The target is a thioredoxin domain-containing protein from Saprospirales, with this sequence: MRQFSILFAFLLMGTFACAQDDYKATKAGWLVDIDEAYKISQETGKPILANFTGSDWCGWCKRLDAAVFQKPDFKKWANENVVLLELDFPRRKQIPEEIRQQNYSLQQSFGVRGYPTIWVFNLNRNKESGNYEIEALGKTGYTPTVEQFTGGVEQMIAKGK

Its site includes the stretch from Trp57 to Arg63, which holds Trp60, the loop from Arg113 to Pro116, and the strand and loop from Lys139 to Thr145, along with Arg91 and Gln148.

The starting design is a 63-residue minibinder: MPRRVVYAADDDAPNYDELEAVLAKYPGPYATQDDGYQYFESDDPNSDGFFEEMRALVERLRA

Modelled complex:
Amino acid sequence: MRQFSILFAFLLMGTFACAQDDYKATKAGWLVDIDEAYKISQETGKPILANFTGSDWCGWCKRLDAAVFQKPDFKKWANENVVLLELDFPRRKQIPEEIRQQNYSLQQSFGVRGYPTIWVFNLNRNKESGNYEIEALGKTGYTPTVEQFTGGVEQMIAKGK
Amino acid sequence: MPRRVVYAADDDAPNYDELEAVLAKYPGPYATQDDGYQYFESDDPNSDGFFEEMRALVERLRA
Repeated sequence: MRQFSILFAFLLMGTFACAQDDYKATKAGWLVDIDEAYKISQETGKPILANFTGSDWCGWCKRLDAAVFQKPDFKKWANENVVLLELDFPRRKQIPEEIRQQNYSLQQSFGVRGYPTIWVFNLNRNKESGNYEIEALGKTGYTPTVEQFTGGVEQMIAKGK
Repeated sequence: MPRRVVYAADDDAPNYDELEAVLAKYPGPYATQDDGYQYFESDDPNSDGFFEEMRALVERLRA
């Protein structure tokens, strides 16, 4: 008597994608993860430019996006000068809990009270504790042109050298 | 230089275009907002003209 082999293909049902792996900034070229921003900052020697923003409610944030961040001249300048980090605080959508906790922690570390708030900074890692240490270079917010925005950031970077 | 600020309640100053026009005249100042308020800030020592003009505008809009 030959045993009949049951030809049952195991369907891997219920592959769970981590929501954090799919989460992206509202604009191309922006990171959402501080650890990724740190890695690129170390590799390139560029400071981090963090945009504390309210993507779905903040009027000055939306005006800054249109006037500065979406402009080709800004994108070229940013690629050469900074590591872009979006820290969103939305009111009409959920973001991954890990990202929400990151954004809140950074908001508290910088004392951010309003939006948009732009901080330019370097990160260092304490070799003994493994914690991040922030070297703040400067703060800004909404400005109406690429030239005003990038000129201000360049002054922050120059003072930090 | 200490950061100076002019603020406006959203209900008193709802027109971003008029506020932006003043911001566009001066290279140092910037705008932020939180729930119900807008803030116009600068630490540039050459910002007296901005603060005079923005304060006058906010007062006019409030009236």

All structures and outcomes here are computed predictions, and real binding may differ. Residues named below with numbers of 57 and above are the target's, except binder Arg62; the rest are the binder's.

Round 1 puts phenylalanine in place of Asp34, which grazes target Arg113 and Gly114 from the binder's second strand. The model suggests that this leaves affinity higher than before, and the mutant becomes the working design. Phe34 rests against Tyr115, and nearby Thr32 gains contact with Gly114. Either the added packing or the removal of a carboxylate that is costly to bury could be responsible.

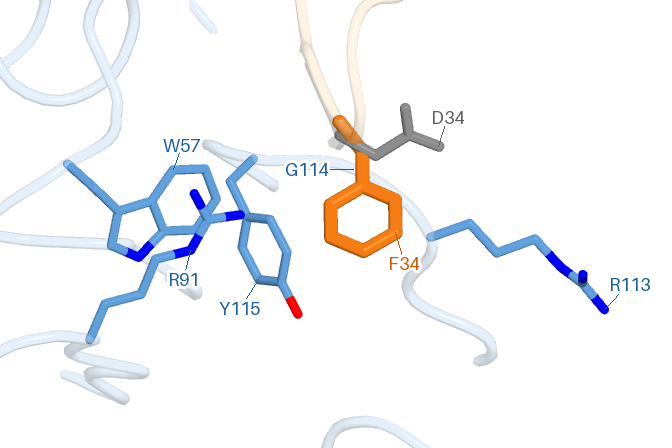
Phenylalanine (orange) in place of Asp34 (gray), with target Arg113, Gly114 and Tyr115 (blue). Here and below, any dashes link polar atoms that lie close in one sampled model; the text counts only contacts that most of the models share.

Round 2 puts alanine in place of Glu20 and glutamate in place of binder Arg62. Glu20, on the first helix, touches Trp60, hydrogen-bonds to Tyr142 and forms a salt bridge with Arg63; Arg62, on the second, has no lasting contact. What the pair does to predicted binding is strengthen it, and both are kept. Ala20 gives up the polar bonds but still touches both rings, while binder Glu62 stays off the interface. A small nonpolar residue may suit this aromatic patch, though neither mutation is tested alone.

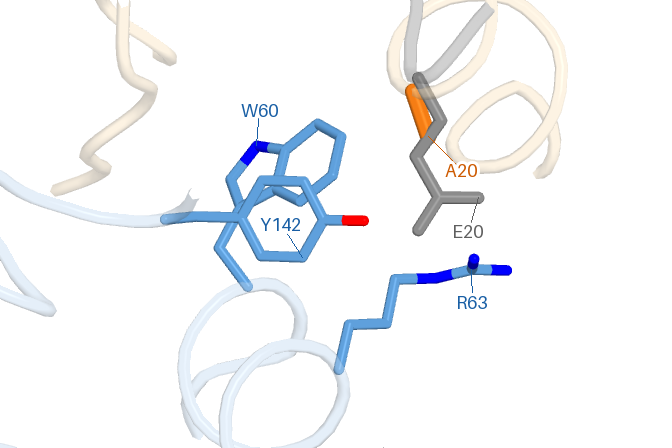
Alanine in place of Glu20, with target Trp60, Arg63 and Tyr142.

Round 3 puts methionine in place of Ala20, glutamine in place of both Leu23 and Ala24, and phenylalanine in place of Tyr30. The three helix residues together cover Trp60, Tyr142 and Pro144; Tyr30, on the second strand, lies over Thr140 and Gly141. Predicted affinity, with the working design as reference, decreases sharply, and the set is dropped. The new residues keep similar partners, but Leu19 leaves Trp60 and Asp17 loses its salt bridge to Arg63, suggesting a displaced helix.

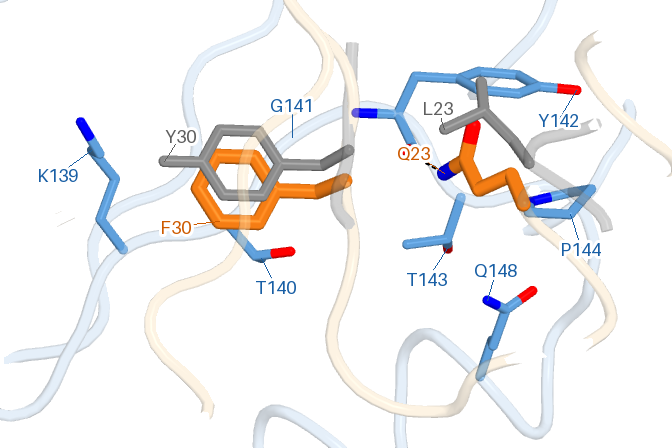
Phenylalanine in place of Tyr30 and glutamine in place of Leu23, with target Lys139 through Pro144 and Gln148.

Round 4 tries leucine in place of Phe34, which leans on Tyr115. Given this mutation, the binder is expected to bind about as well, so Phe34 stays. Leucine also reaches Tyr115, and Asp35 pairs with Arg91. An aromatic ring appears unnecessary here.

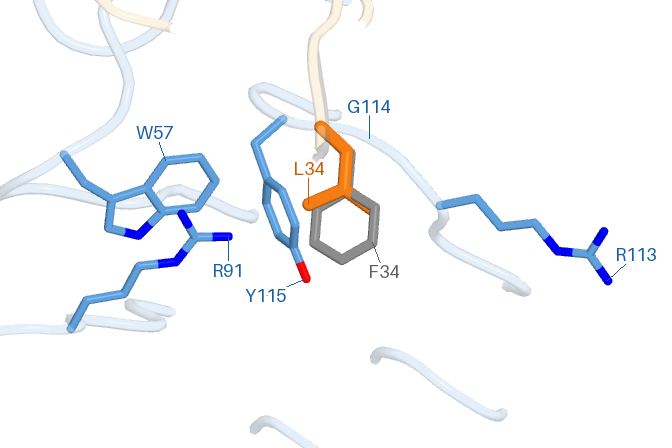
Leucine in place of Phe34, with target Arg91 and Tyr115.

Round 5 puts leucine in place of Ala24, alanine in place of Pro29, methionine in place of Gln38 and asparagine in place of Asp43. Ala24 touches Pro144, Pro29 skims Tyr142 and Thr143, Gln38 on the third strand hydrogen-bonds to Trp60, and loop residue Asp43 has no regular partner. The computed effect is favorable for binding, and all four join the working design. Leu24 keeps Pro144 and adds a backbone hydrogen bond to Gln148, as Tyr26 loses one. Ala29 remains peripheral, Met38 lies against Trp60, and Asn43 bonds to the Lys139 backbone. Nonpolar packing and the new loop contact may both help, but the credit cannot be divided.

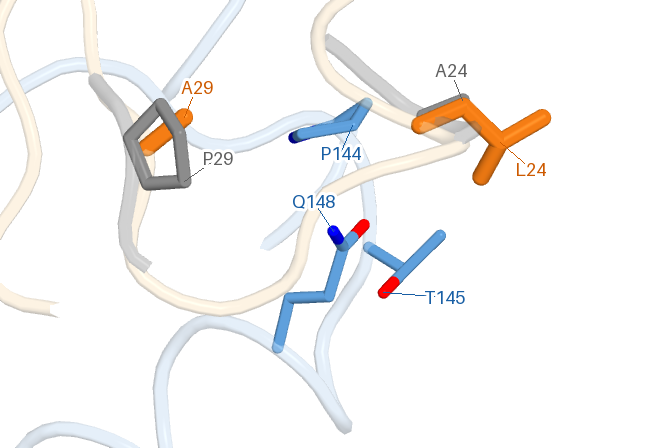
Leucine in place of Ala24 and alanine in place of Pro29, with target Pro144, Thr145 and Gln148.

Round 6 tries asparagine in place of Tyr30, which covers Thr140 and Gly141. Against the working design, modelled binding is equivalent, and Tyr30 stays. Asn30 keeps both contacts and hydrogen-bonds to the Gly141 backbone, while binder Asp11 reaches Trp57 and Arg91. The tyrosine ring seems dispensable.

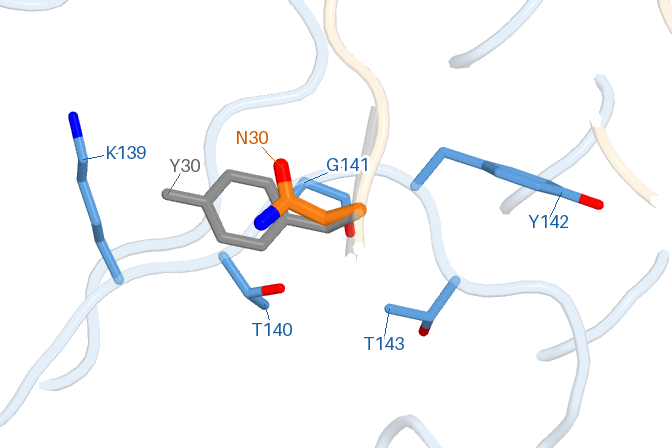
Asparagine in place of Tyr30, with target Thr140 and Gly141.

Round 7 puts tryptophan in place of Ala31, a second-strand residue that touches Trp60 and Tyr142 and pairs with the latter's backbone. The model suggests that this leaves affinity lower than before, so alanine remains. Trp31 keeps those contacts, but Tyr16 loses Gly59 and Arg63, and the Asp17 salt bridge breaks. The bulky indole probably crowds the helix out of position.

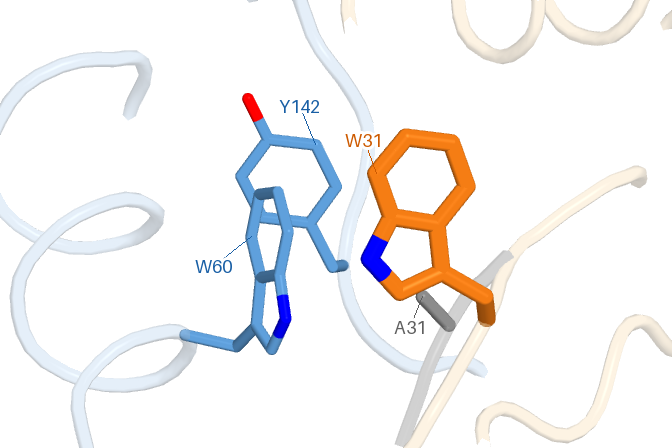
Tryptophan in place of Ala31, with target Trp60 and Tyr142.

Round 8 puts alanine in place of Glu41, which brushes Lys139 from the third strand. What this does to predicted binding is leave it essentially as is, and it is not adopted. Ala41 has no stable contact, so the glutamate's attraction to the lysine probably contributes little.

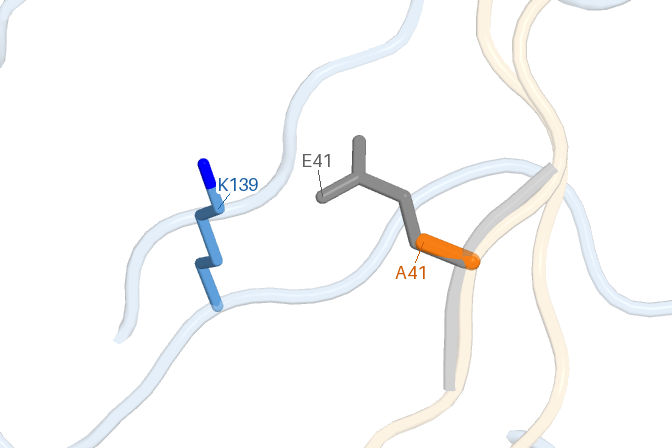
Alanine in place of Glu41, with target Lys139.

Round 9 puts proline in place of Tyr16, phenylalanine in place of Leu23, valine in place of Ala31 and isoleucine in place of Phe34. Tyr16, on the first helix, covers Gly59, Trp60 and Arg63; the others together touch Trp60, Tyr115, Tyr142 and Pro144. Computed affinity falls far below that of the working design, and none is kept. Pro16 has no lasting contact, Phe23 leaves Tyr142, Val31 leaves Trp60, and Ile34 shifts to Arg113 and Gly114. Asp17 and Ala20 also disengage. Proline may disturb the helix as well as remove the ring, but any of the four could contribute.

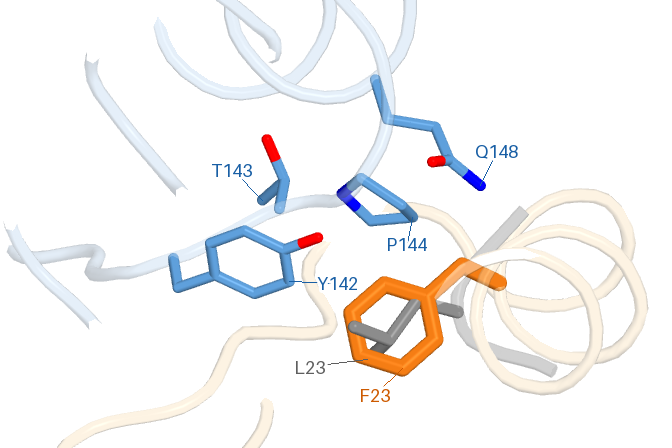
Phenylalanine in place of Leu23, the old binder overlaid on the new pose, with target Tyr142, Pro144 and Gln148.

Round 10 puts valine in place of Tyr16 and tryptophan in place of Gln33. Tyr16 spans Gly59, Trp60 and Arg63; Gln33, on the second strand, fits against Cys58 and Trp60 and hydrogen-bonds to the Trp60 backbone. Given both, the binder is expected to bind worse, and they are set aside. Val16 loses Gly59, and Trp33 reaches Trp57 but gives up Cys58 and that hydrogen bond. Asp17 and Ala20 lose their partners too, which new Asp11 bonds to Gly59 and Trp60 apparently cannot offset.

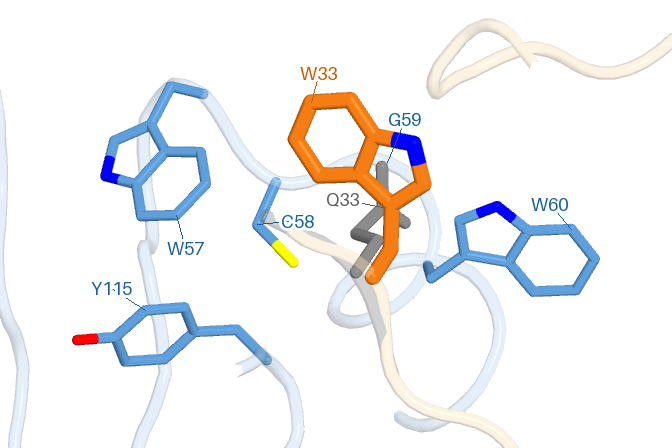
Tryptophan in place of Gln33, with target Trp57, Cys58, Trp60 and Tyr115.

Round 11 tries threonine in place of Tyr30, over Thr140 and Gly141. The predicted effect is neutral for binding, and the working design stands. Threonine keeps both contacts, suggesting that a short side chain covers this surface adequately.

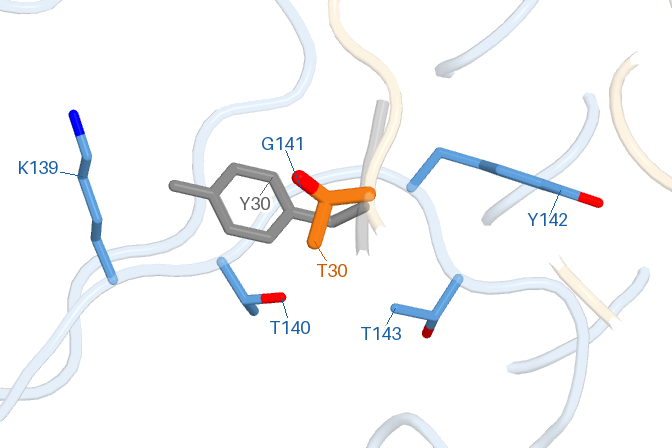
Threonine in place of Tyr30, with target Thr140 and Gly141.

Round 12 puts histidine in place of Tyr30, on that same surface, and phenylalanine in place of Met38, which touches Trp60. Against the working design, the pair is computed to be equivalent and is not retained. His30 bonds to the Gly141 backbone, and Phe38 still meets Trp60, which seems to accept either nonpolar partner.

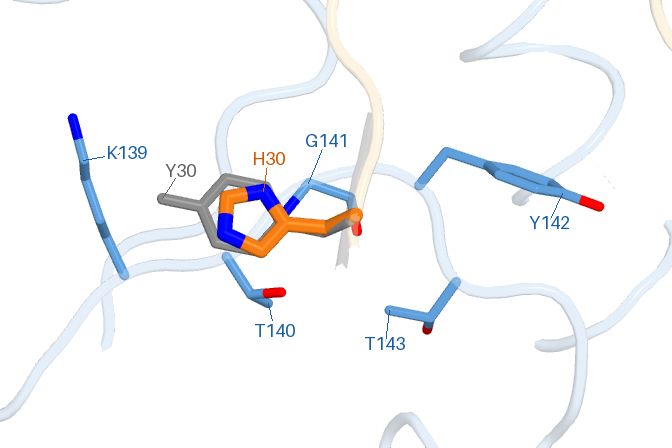
Histidine in place of Tyr30, with target Thr140 and Gly141.

Round 13 puts leucine in place of Tyr16, tyrosine in place of Ala31, glutamate in place of Gln33 and aspartate in place of Phe34. The first three positions flank Trp60, and Phe34 touches Tyr115. The model suggests that this leaves affinity much lower than before, and the set is discarded. Asp34 gains a salt bridge with Arg113, but Leu16 loses Gly59, Glu33 loses Cys58, and Asp17 and Ala20 detach. Bulk at position 31 and partly buried charges are plausible causes, though not separable.

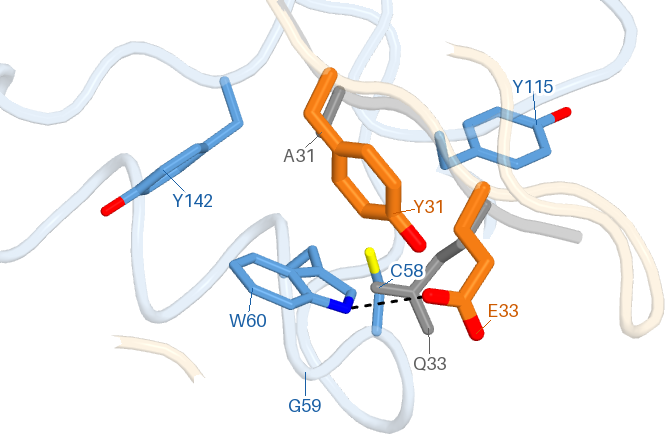
Glutamate in place of Gln33 and tyrosine in place of Ala31, with target Cys58, Trp60, Tyr115 and Tyr142.

Round 14 puts lysine in place of Arg4, a loop residue near the similarly charged Arg113, and serine in place of Phe34, which rests on Tyr115. The pair leaves predicted binding about as is, and neither is kept. The close approach of positive charges disappears, and Ser34 trades packing for a hydrogen bond to the Arg113 backbone. These changes may compensate for the ring, or round 1 may have owed more to removing aspartate than to adding phenylalanine.

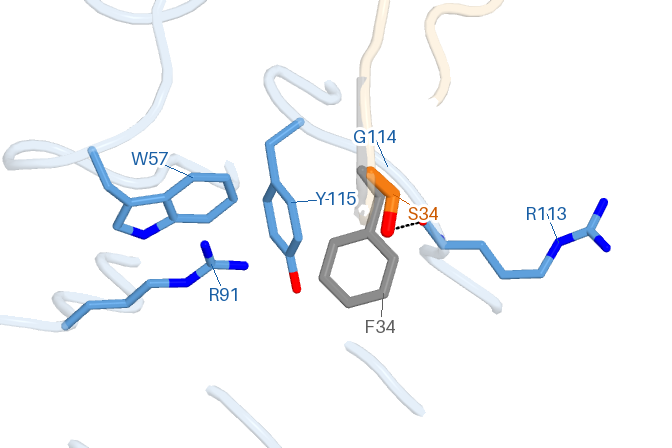
Serine in place of Phe34, with target Arg113, Gly114 and Tyr115.

Round 15 tries isoleucine in place of Leu23, which touches Tyr142 and Pro144 and bonds through its backbone to Gln148. Modelled affinity, relative to the working design, is maintained, and leucine stays. Isoleucine preserves all these contacts, presumably because it is similar in size and equally nonpolar.

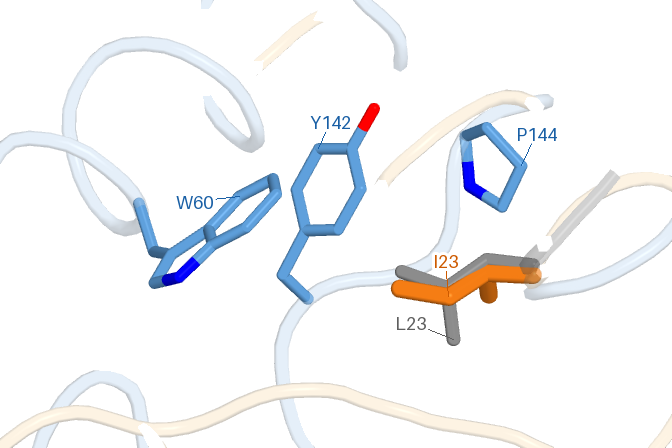
Isoleucine in place of Leu23, with target Trp60, Tyr142 and Pro144.

Round 16 puts valine in place of Gln33, which touches Cys58 and bonds to the backbones of Trp60 and Tyr115. Given valine, the binder is predicted to bind worse, so glutamine remains. Val33 still touches Trp60 and pairs with Tyr115, but loses Cys58 and the Trp60 hydrogen bond, while Ala20 slips off Trp60. This single mutation suggests that glutamine's reach and amide matter.

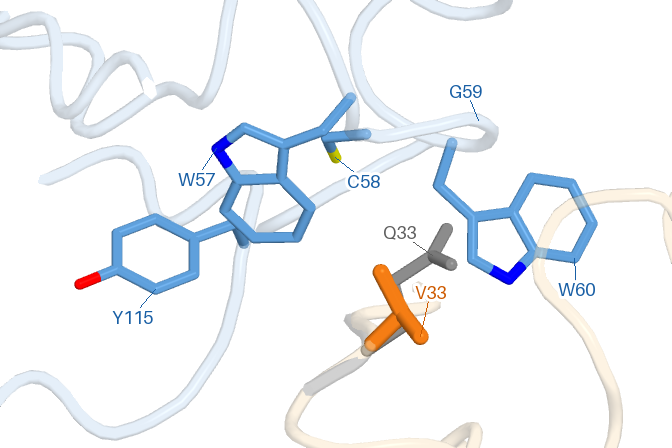
Valine in place of Gln33, with target Cys58, Trp60 and Tyr115.

The best design combines the mutations of rounds 1, 2 and 5. Its interface is confidently modelled, and it is predicted to bind far better than the start: MPRRVVYAADDDAPNYDELAAVLLKYPGAYATQFDGYMYFESNDPNSDGFFEEMRALVERLEA

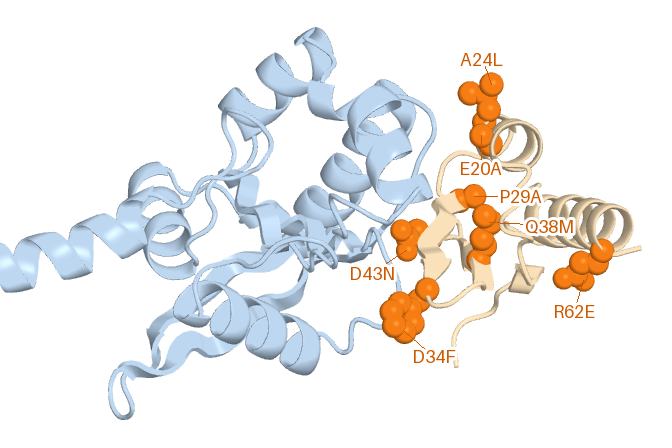
The final complex, with the target pale blue, the binder pale orange and side chains that differ from the start as orange spheres.

The predictions favor a binder that surrounds target Trp60 with Tyr16, Leu19, Ala20, Ala31, Gln33, Met38 and Phe40, while its second strand pairs with the backbones of Tyr115 and Tyr142. The clearest preferences are a small side chain at position 31 and glutamine at 33. Combined mutations suggest, less firmly, tyrosine at 16, alanine at 20, aliphatic residues at 23 and 24 against Pro144, and a nonpolar residue at 38. Position 30 is permissive, and 34 accepts phenylalanine, leucine or, alongside Lys4, serine. The predictions disfavor aspartate at 34 and changes that unseat the first helix: every design with weaker modelled binding loses the Asp17 salt bridge to Arg63, a helix contact with Trp60, or both.